Mutations in a minibinder against a Lactococcus laudensis protein

The target is a pyridoxamine 5'-phosphate oxidase family protein from Lactococcus laudensis, or possibly one domain of it. Its site combines strands, loops and helices, with acidic, polar and aromatic side chains. A 64-residue minibinder meets this surface through its first and third helices and its C-terminus.

Target sequence: MSDYTESLKLMTELFGKDCEMALATAKGNVPTVRYVDTYYQDSRFYIVTDENSQKAKDILTNPHVALAIRACRFTGIAINIGHPLDASNQMIRETLIKAFEPWYFAHNDETNSQMCFIKIEVNNGIFGKEGSNNAYKVDFKNKIAEIVPAYA

Starting binder sequence: VDFDNATPEEKVEIVQERIKEAKAAFSEGAEISDETLAELRQMVEDTGNEDAGRILRSALRDMQ

The two are predicted to dock like this:
């Protein structure tokens, strides 16, 4: 099994659940950062939010984003993929409802037209198991993985 | 009852209602100041309730 294939299995293990991550977005040259709840699947991170938020506004004109959690960090391209009840979102909505129990319905109202999903296509990442001396450095676009020291 | 004198359960209810009102206004286009977000975040922590806090922190993130 290739290092790339192993790295994808690790991504699912680490981030295929509700995670709290720092998300950096930018308006032009001015970045802002905040915590978000993410779910990872198939080289993408998903977020549930409001279109009026700064993070959602920023990605309309600058889709380049970064995510971080402890020593793990990622870059990617963020896209507002629309409302949870849009037909194209049926499958991902079911996934996110399960992943984000109990808060998905505890504070979200799907009749709110400003509710949206943000999809982040991952470009690059550095990640590893907690306590490991090694991490993967991955180019997701080109499907290249290398093993690096955990604190590189 | 005011927040500082509320029971732990009442504190959760008070902050839940304030965040619900803030989110509804925010979704309708109201701005929310950094100062207001900081106050609501502090109230969430002051509830001392880990499970409610997780939900309420998630709710606040929709406005950032």
């Amino acid at each position: 099994m290739s290092d790339y294939t192993e790295s994808l299995k690790l991504m699912t293990e680490l981030f295929g659940k509700d995670c709290e991550m720092a998300l950096a977005t930018a308006k032009g040259n001015v970045p802002t950062v905040r915590y978000v709840d993410t779910y990872y699947q198939d080289s993408r991170f998903y977020i549930v939010t409001d279109e009026n938020s700064q993070k959602a506004k920023d990605i309309l004109t600058n889709p380049h984003v970064a995510l971080a959690i402890r020593a793990c960090r990622f870059t990617g391209i963020a896209i507002n993929i629309g409302h949870p009840l849009d037909a194209s979102n049926q499958m991902i909505r079911e996934t996110l409802i399960k992943a984000f129990e109990p808060w998905y319905f505890a504070h979200n109202d799907e009749t709110n037209s400003q509710m949206c999903f943000i999809k982040i296509e991952v470009n690059n990442g550095i990640f590893g198991k907690e306590g490991s001396n090694n991490a993967y450095k991955v180019d997701f676009k080109n499907k290249i993985a290398e093993i690096v020291p955990a604190y590189a | 009852v005011d927040f500082d004198n509320a029971t732990p359960e009442e504190k959760v209810e008070i902050v839940q209602e304030r965040i619900k009102e803030a989110k509804a206004a925010f979704s309708e286009g109201a701005e929310i100041s950094d100062e207001t977000l900081a106050e609501l975040r502090q109230m969430v922590e002051d509830t001392g309730n880990e499970d409610a806090g997780r939900i309420l922190r998630s709710a606040l993130r929709d406005m950032q």

All structures and effects on binding are a model's predictions rather than measurements. Each step mutates the binder and is compared with the baseline, the best design up to that point.

The first step puts valine in place of Arg54 and phenylalanine in place of Ala59, both in the third helix. Arg54 forms salt bridges with target Asp18 and Asp37, while Ala59 rests against target His107 and hydrogen-bonds to it through its backbone. The pair sharply reduces predicted binding and is discarded. No reliable complex emerges. Valine cannot pair with acids, and phenylalanine may crowd His107, so either could be responsible.

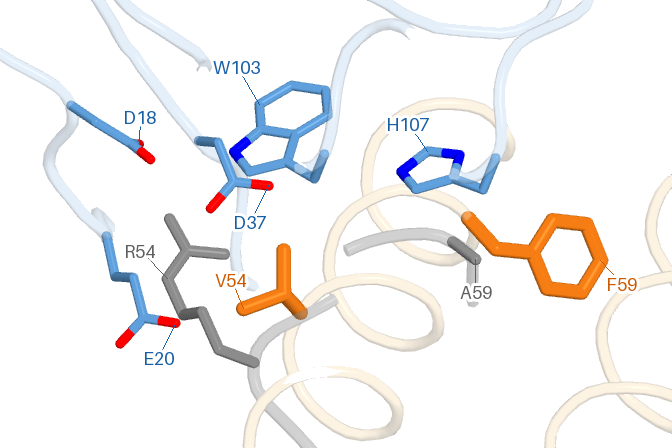
Valine at 54 and phenylalanine at 59, overlaid on the baseline pose near target Asp18, Asp37 and His107, with old side chains gray, new ones orange and target residues blue. Throughout, dashed lines are the polar contacts of just the one model drawn; the description keeps to bonds found in a majority of the models.

Next come threonine in place of Ser27, a first-helix residue hydrogen-bonded to target Asp50, Asn52 and Asn112, and asparagine in place of Asp62, which lies against target Thr49 from the third helix. The predicted outcome is no real change in binding, and the baseline stands. Thr27 trades the Asn112 bond for packing, and Asn62 adds bonds to target Thr49, Asp50 and Asn108. These conservative exchanges may simply offset each other.

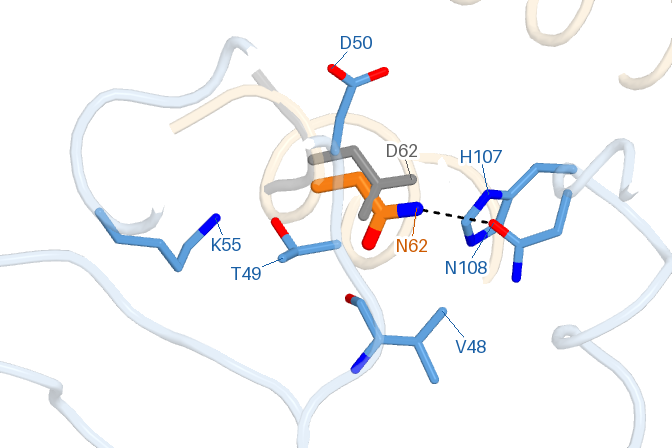
Asparagine in place of Asp62, near target Thr49, Asp50 and Asn108.

The third helix then receives alanine in place of Arg57, which has no lasting target contact, and arginine in place of Met63, which grazes target Ser53. Calculations indicate that this strongly disfavors complex formation, and neither is kept. The binder finds no dependable placement. The old contacts do not explain this, although either residue might support the binder's own fold.

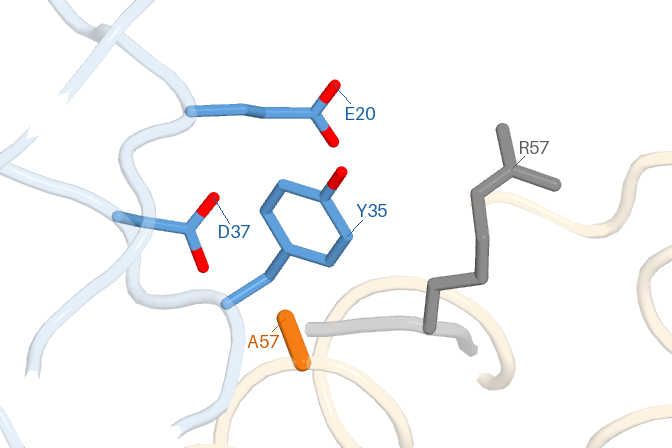
Alanine in place of Arg57, overlaid on the baseline pose near target Glu20, Tyr35 and Asp37.

The following step uses tryptophan in place of Phe26 and asparagine in place of Gln64. Phe26, in the first helix, covers target Asp50, Asn52 and Ser53, and the terminal Gln64 bonds through its backbone to target Arg34, Gln54 and Lys55. Predicted affinity improves, making this the baseline. Asn64 preserves the terminal contacts, and Trp26 covers the same patch but loses a backbone bond to Asn52. Binder Gln16 and Lys20 now reach target residues 105 to 107, so a subtle reseating may underlie the gain, which neither mutation can claim alone.

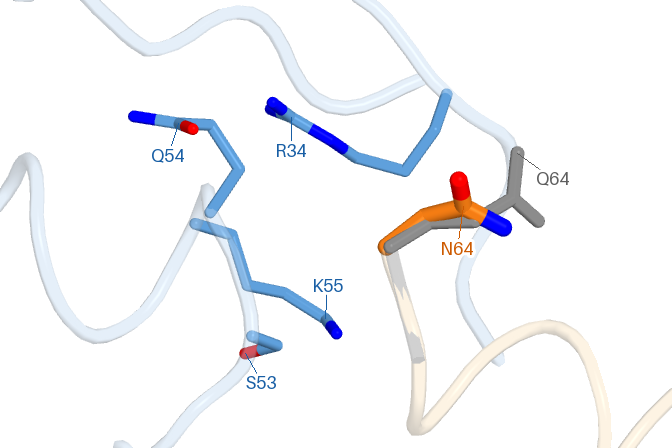
Asparagine in place of Gln64, near target Arg34, Gln54 and Lys55.

Phenylalanine then returns in place of Trp26, over the same target patch, alongside threonine in place of Asp62, which packs and bonds against target Thr49. Together they boost predicted binding and are carried forward. Phe26 recovers its Asn52 bond, and Thr62 adds a backbone-to-backbone bond with target Asp50. A small neutral residue plausibly suits this acidic neighbor, but asparagine made the same bond without a net gain, so that bond is unlikely to be the whole explanation.

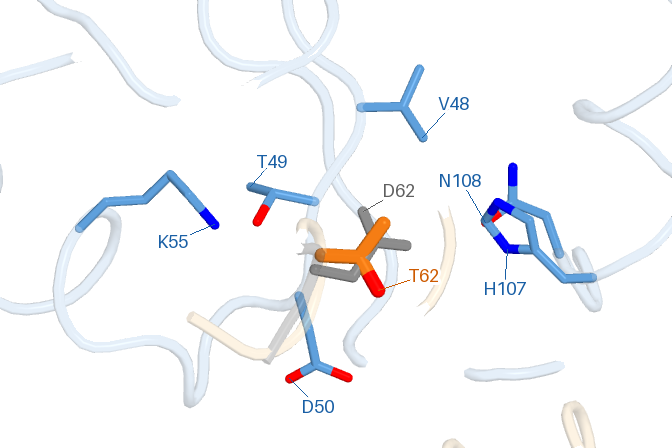
Threonine in place of Asp62, near target Thr49 and Asp50.

A single mutation follows, phenylalanine in place of Thr62, the residue against target Thr49 and Asp50. The outcome is a predicted loss of binding, so threonine stays. The ring reaches further, to target Val48, His107 and Met115, but binder Asn64 loses its bond to target Arg34. The added bulk probably disturbs the neighboring terminus, a cost that wider contact does not repay.

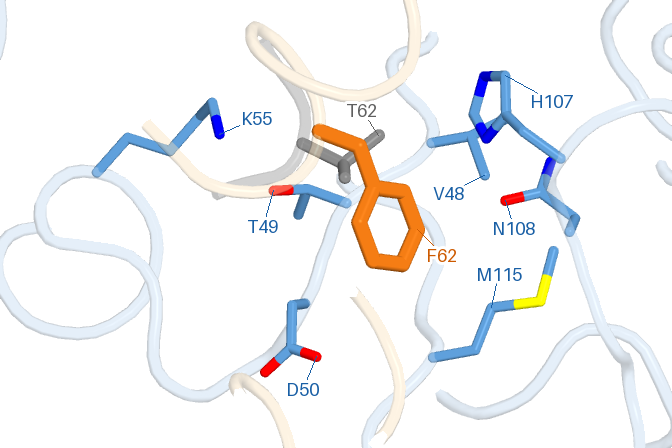
Phenylalanine in place of Thr62, near target Val48, Thr49, Asp50, His107 and Met115.

The next pair is lysine in place of Arg54, now engaging target Asp18, Glu20, Asp37 and Trp103, and proline in place of Ala59, beside target His107. The calculations weigh heavily against complex formation, and the baseline holds. No credible pose is found. Lysine keeps the charge but may bridge several acids less well, while proline probably distorts the helix.

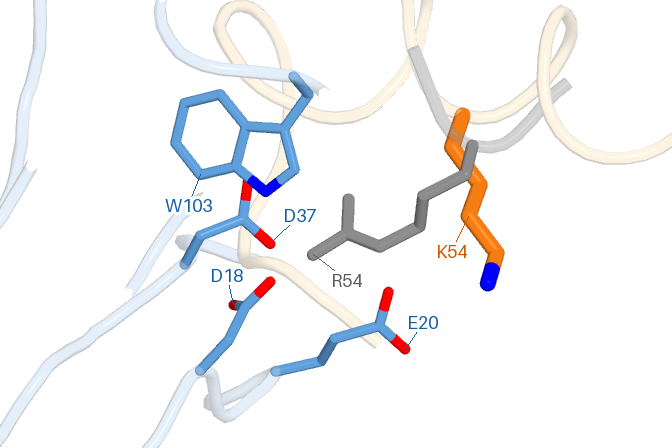
Lysine in place of Arg54, overlaid on the baseline pose near target Asp18, Glu20, Asp37 and Trp103.

Another step combines tryptophan in place of Glu28, a first-helix residue brushing target Asn52, with alanine in place of Arg61. From the third helix, Arg61 lies on target Tyr35 and Val36 and forms salt bridges with Glu20 and Asp37. Predicted affinity stays level with the baseline, which is retained. Trp28 makes no stable contact, and Ala61 keeps only a backbone bond to target Lys55. The lost salt bridges seem to contribute little overall, perhaps because burying charges is costly or because binder Ser58 now bonds to Asp37.

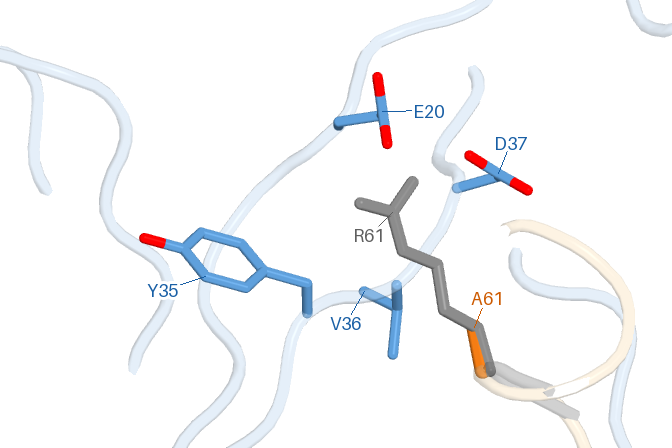
Alanine in place of Arg61, near target Glu20, Tyr35, Val36 and Asp37.

The first helix next takes leucine in place of Lys20, which touches target His107 and bonds to the Phe105 backbone, and aspartate in place of Glu28, at the fringe of target Asn52. This leaves predicted binding essentially as it was, and neither is adopted. Leu20 keeps the packing without the hydrogen bond, and Asp28 remains marginal, suggesting that both positions tolerate change.

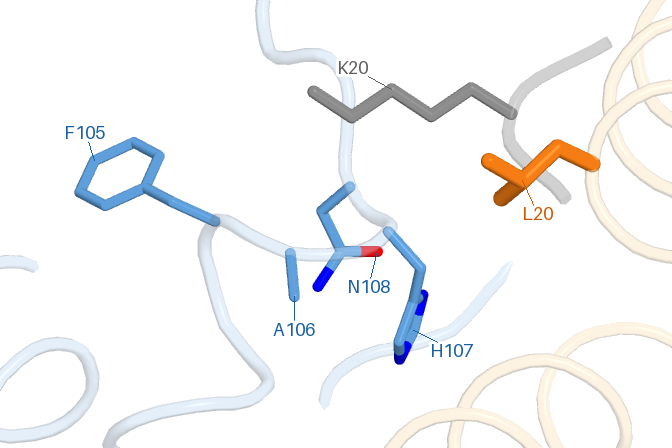
Leucine in place of Lys20, near target Phe105 and His107.

Tryptophan in place of Lys23 is then paired with arginine in place of Asn64. Lys23 hydrogen-bonds from the first helix to target His107 and Asn108, while Asn64 sits against target Arg34. The result is a large predicted loss of binding, and both are dropped. The model cannot place the binder with confidence. Tryptophan may be too bulky to reproduce the lysine's bonds, and arginine may be repelled by target Arg34 and Lys55.

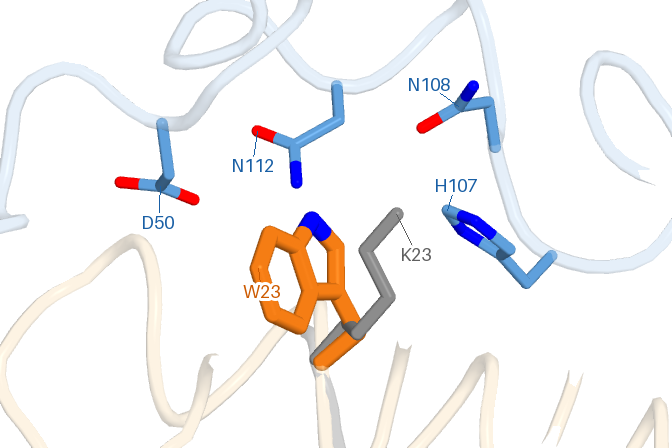
Tryptophan in place of Lys23, overlaid on the baseline pose near target His107 and Asn108.

The subsequent step tests asparagine in place of Phe26, which covers target Asp50, Asn52 and Ser53, and aspartate in place of Thr62, which adjoins target Thr49 and Asp50. Computed complex formation is strongly disfavored, leaving the baseline unchanged. Asn26 retains only a backbone bond to Asn52, and Asp62 loses the backbone bond to Asp50. Since earlier baselines accommodated aspartate, the missing aromatic ring probably adds to the damage.

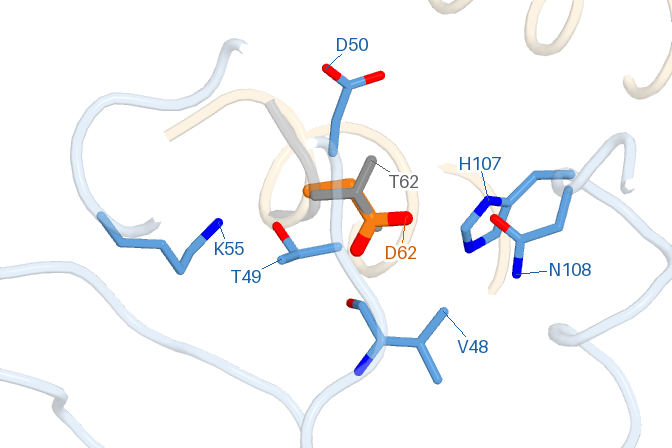
Aspartate in place of Thr62, near target Thr49 and Asp50.

Tyrosine in place of Arg61 is tested alone, replacing a side chain that lies along target Tyr35 and Val36 and pairs with Glu20 and Asp37. Predicted affinity rises, and the variant becomes the baseline. Tyr61 packs against all four residues and hydrogen-bonds to Glu20. Given that alanine was tolerated here, the position seems to reward a ring with a polar tip more than a positive charge.

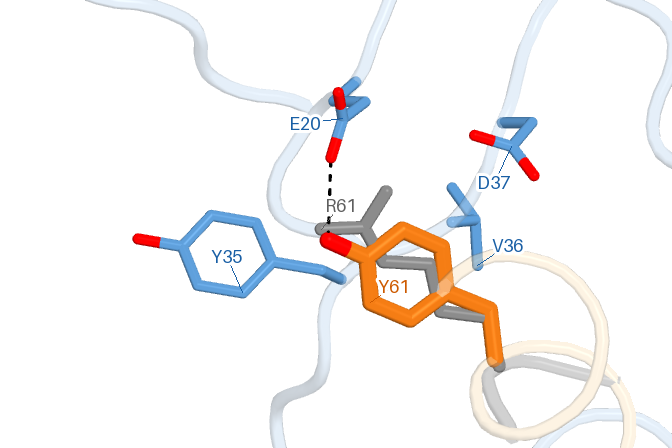
Tyrosine in place of Arg61, near target Glu20, Tyr35, Val36 and Asp37.

Then come isoleucine in place of Gln16, which meets target Ala106 from the first helix, and glutamine in place of Asn64, beside target Arg34, Gln54 and Lys55. These reduce predicted binding and are set aside. Ile16 scarcely reaches Ala106, and binder Lys20 loses its bond to target Phe105. Gln64 keeps the terminal contacts, so a looser first helix may be responsible, though a preference for asparagine also fits.

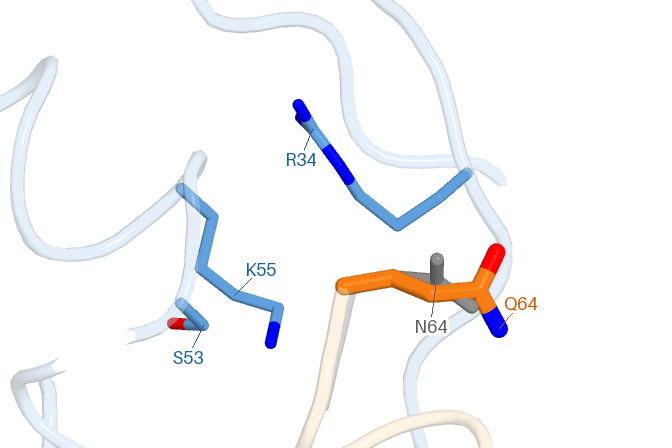
Glutamine in place of Asn64, near target Arg34, Ser53 and Lys55.

A further step introduces leucine in place of Ile55, which packs from the third helix against target Trp103, Ala106 and His107, and phenylalanine in place of Ala59, also against His107. The predicted outcome is a steep loss of binding, and neither is retained. Leu55 touches only His107, Phe59 has no persistent contact, and binder Gln16 and Lys20 disengage. The ring may push the binder off this target helix, consistent with the first step, although leucine could contribute.

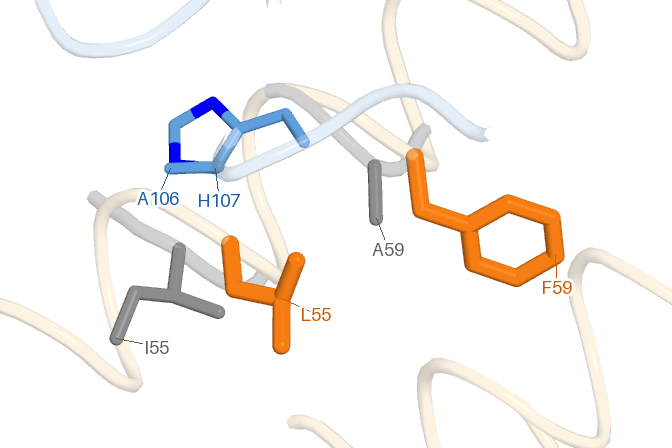
Leucine at 55 and phenylalanine at 59 near target Ala106 and His107, with the old binder overlaid on the new pose.

Tyrosine in place of Ile55, on that same target helix, is next combined with proline in place of Thr62, whose backbone bonds to target Thr49 and Asp50. Calculations indicate a far less favorable complex, and the baseline remains. No convincing arrangement is obtained. Tyrosine may overfill the space, and proline, lacking an amide hydrogen, may disrupt the local backbone.

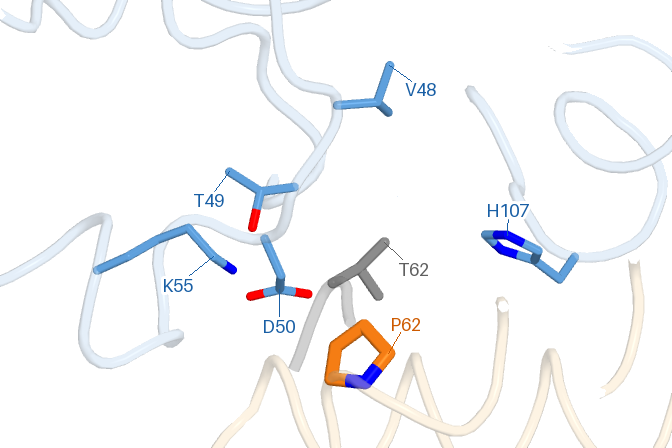
Proline in place of Thr62, overlaid on the baseline pose near target Thr49 and Asp50.

Valine in place of Lys23, the partner of target His107 and Asn108, is tried with glycine in place of Arg54, the partner of target Asp18, Glu20 and Asp37. Predicted affinity falls far below the baseline, and both are rejected. The docking is unresolved. Neither replacement can make the original side-chain bonds, and glycine may also loosen the helix.

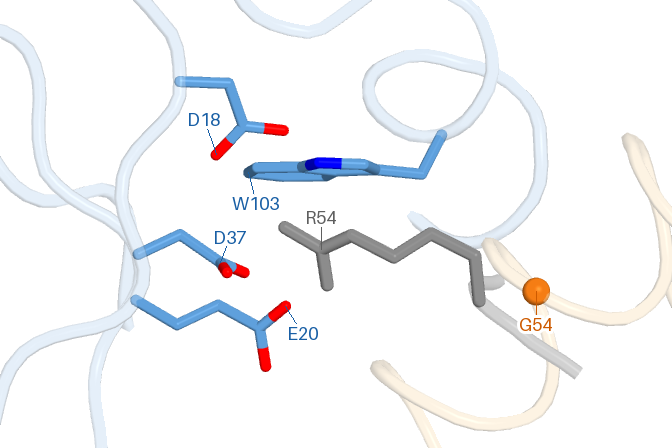
Glycine in place of Arg54, overlaid on the baseline pose near target Asp18, Glu20, Asp37 and Trp103.

The best design overall carries tyrosine in place of Arg61, threonine in place of Asp62 and asparagine in place of Gln64. Its interface is confidently modelled, and its predicted binding is far better than that of the starting design.

Final binder sequence: VDFDNATPEEKVEIVQERIKEAKAAFSEGAEISDETLAELRQMVEDTGNEDAGRILRSALYTMN

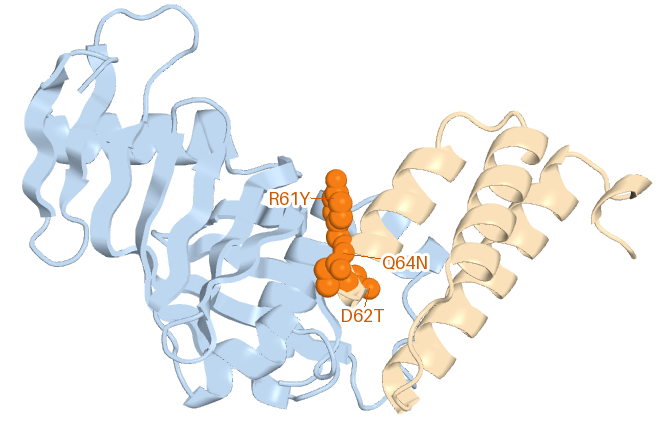
The final complex, with the target pale blue, the binder pale orange and side chains that differ from the start as orange spheres.

The predictions favor a binder with arginine at 54 facing the target's acidic cluster, and with Lys23, Ile55 and a small Ala59 fitted around target His107. These positions were changed only in pairs, so their individual importance is inferred. An aromatic residue at 26 appears to suit the target's Asp50 to Ser53 patch. The clearest preferences are tyrosine at 61, across target Glu20, Tyr35, Val36 and Asp37, and threonine over phenylalanine at 62, with asparagine at 64 accompanying the better designs. Binder positions 20 and 28 look permissive. The predictions argue against proline or glycine in the third helix, bulky rings at 23, 55, 59 or 62, and arginine at the terminus beside the target's basic residues.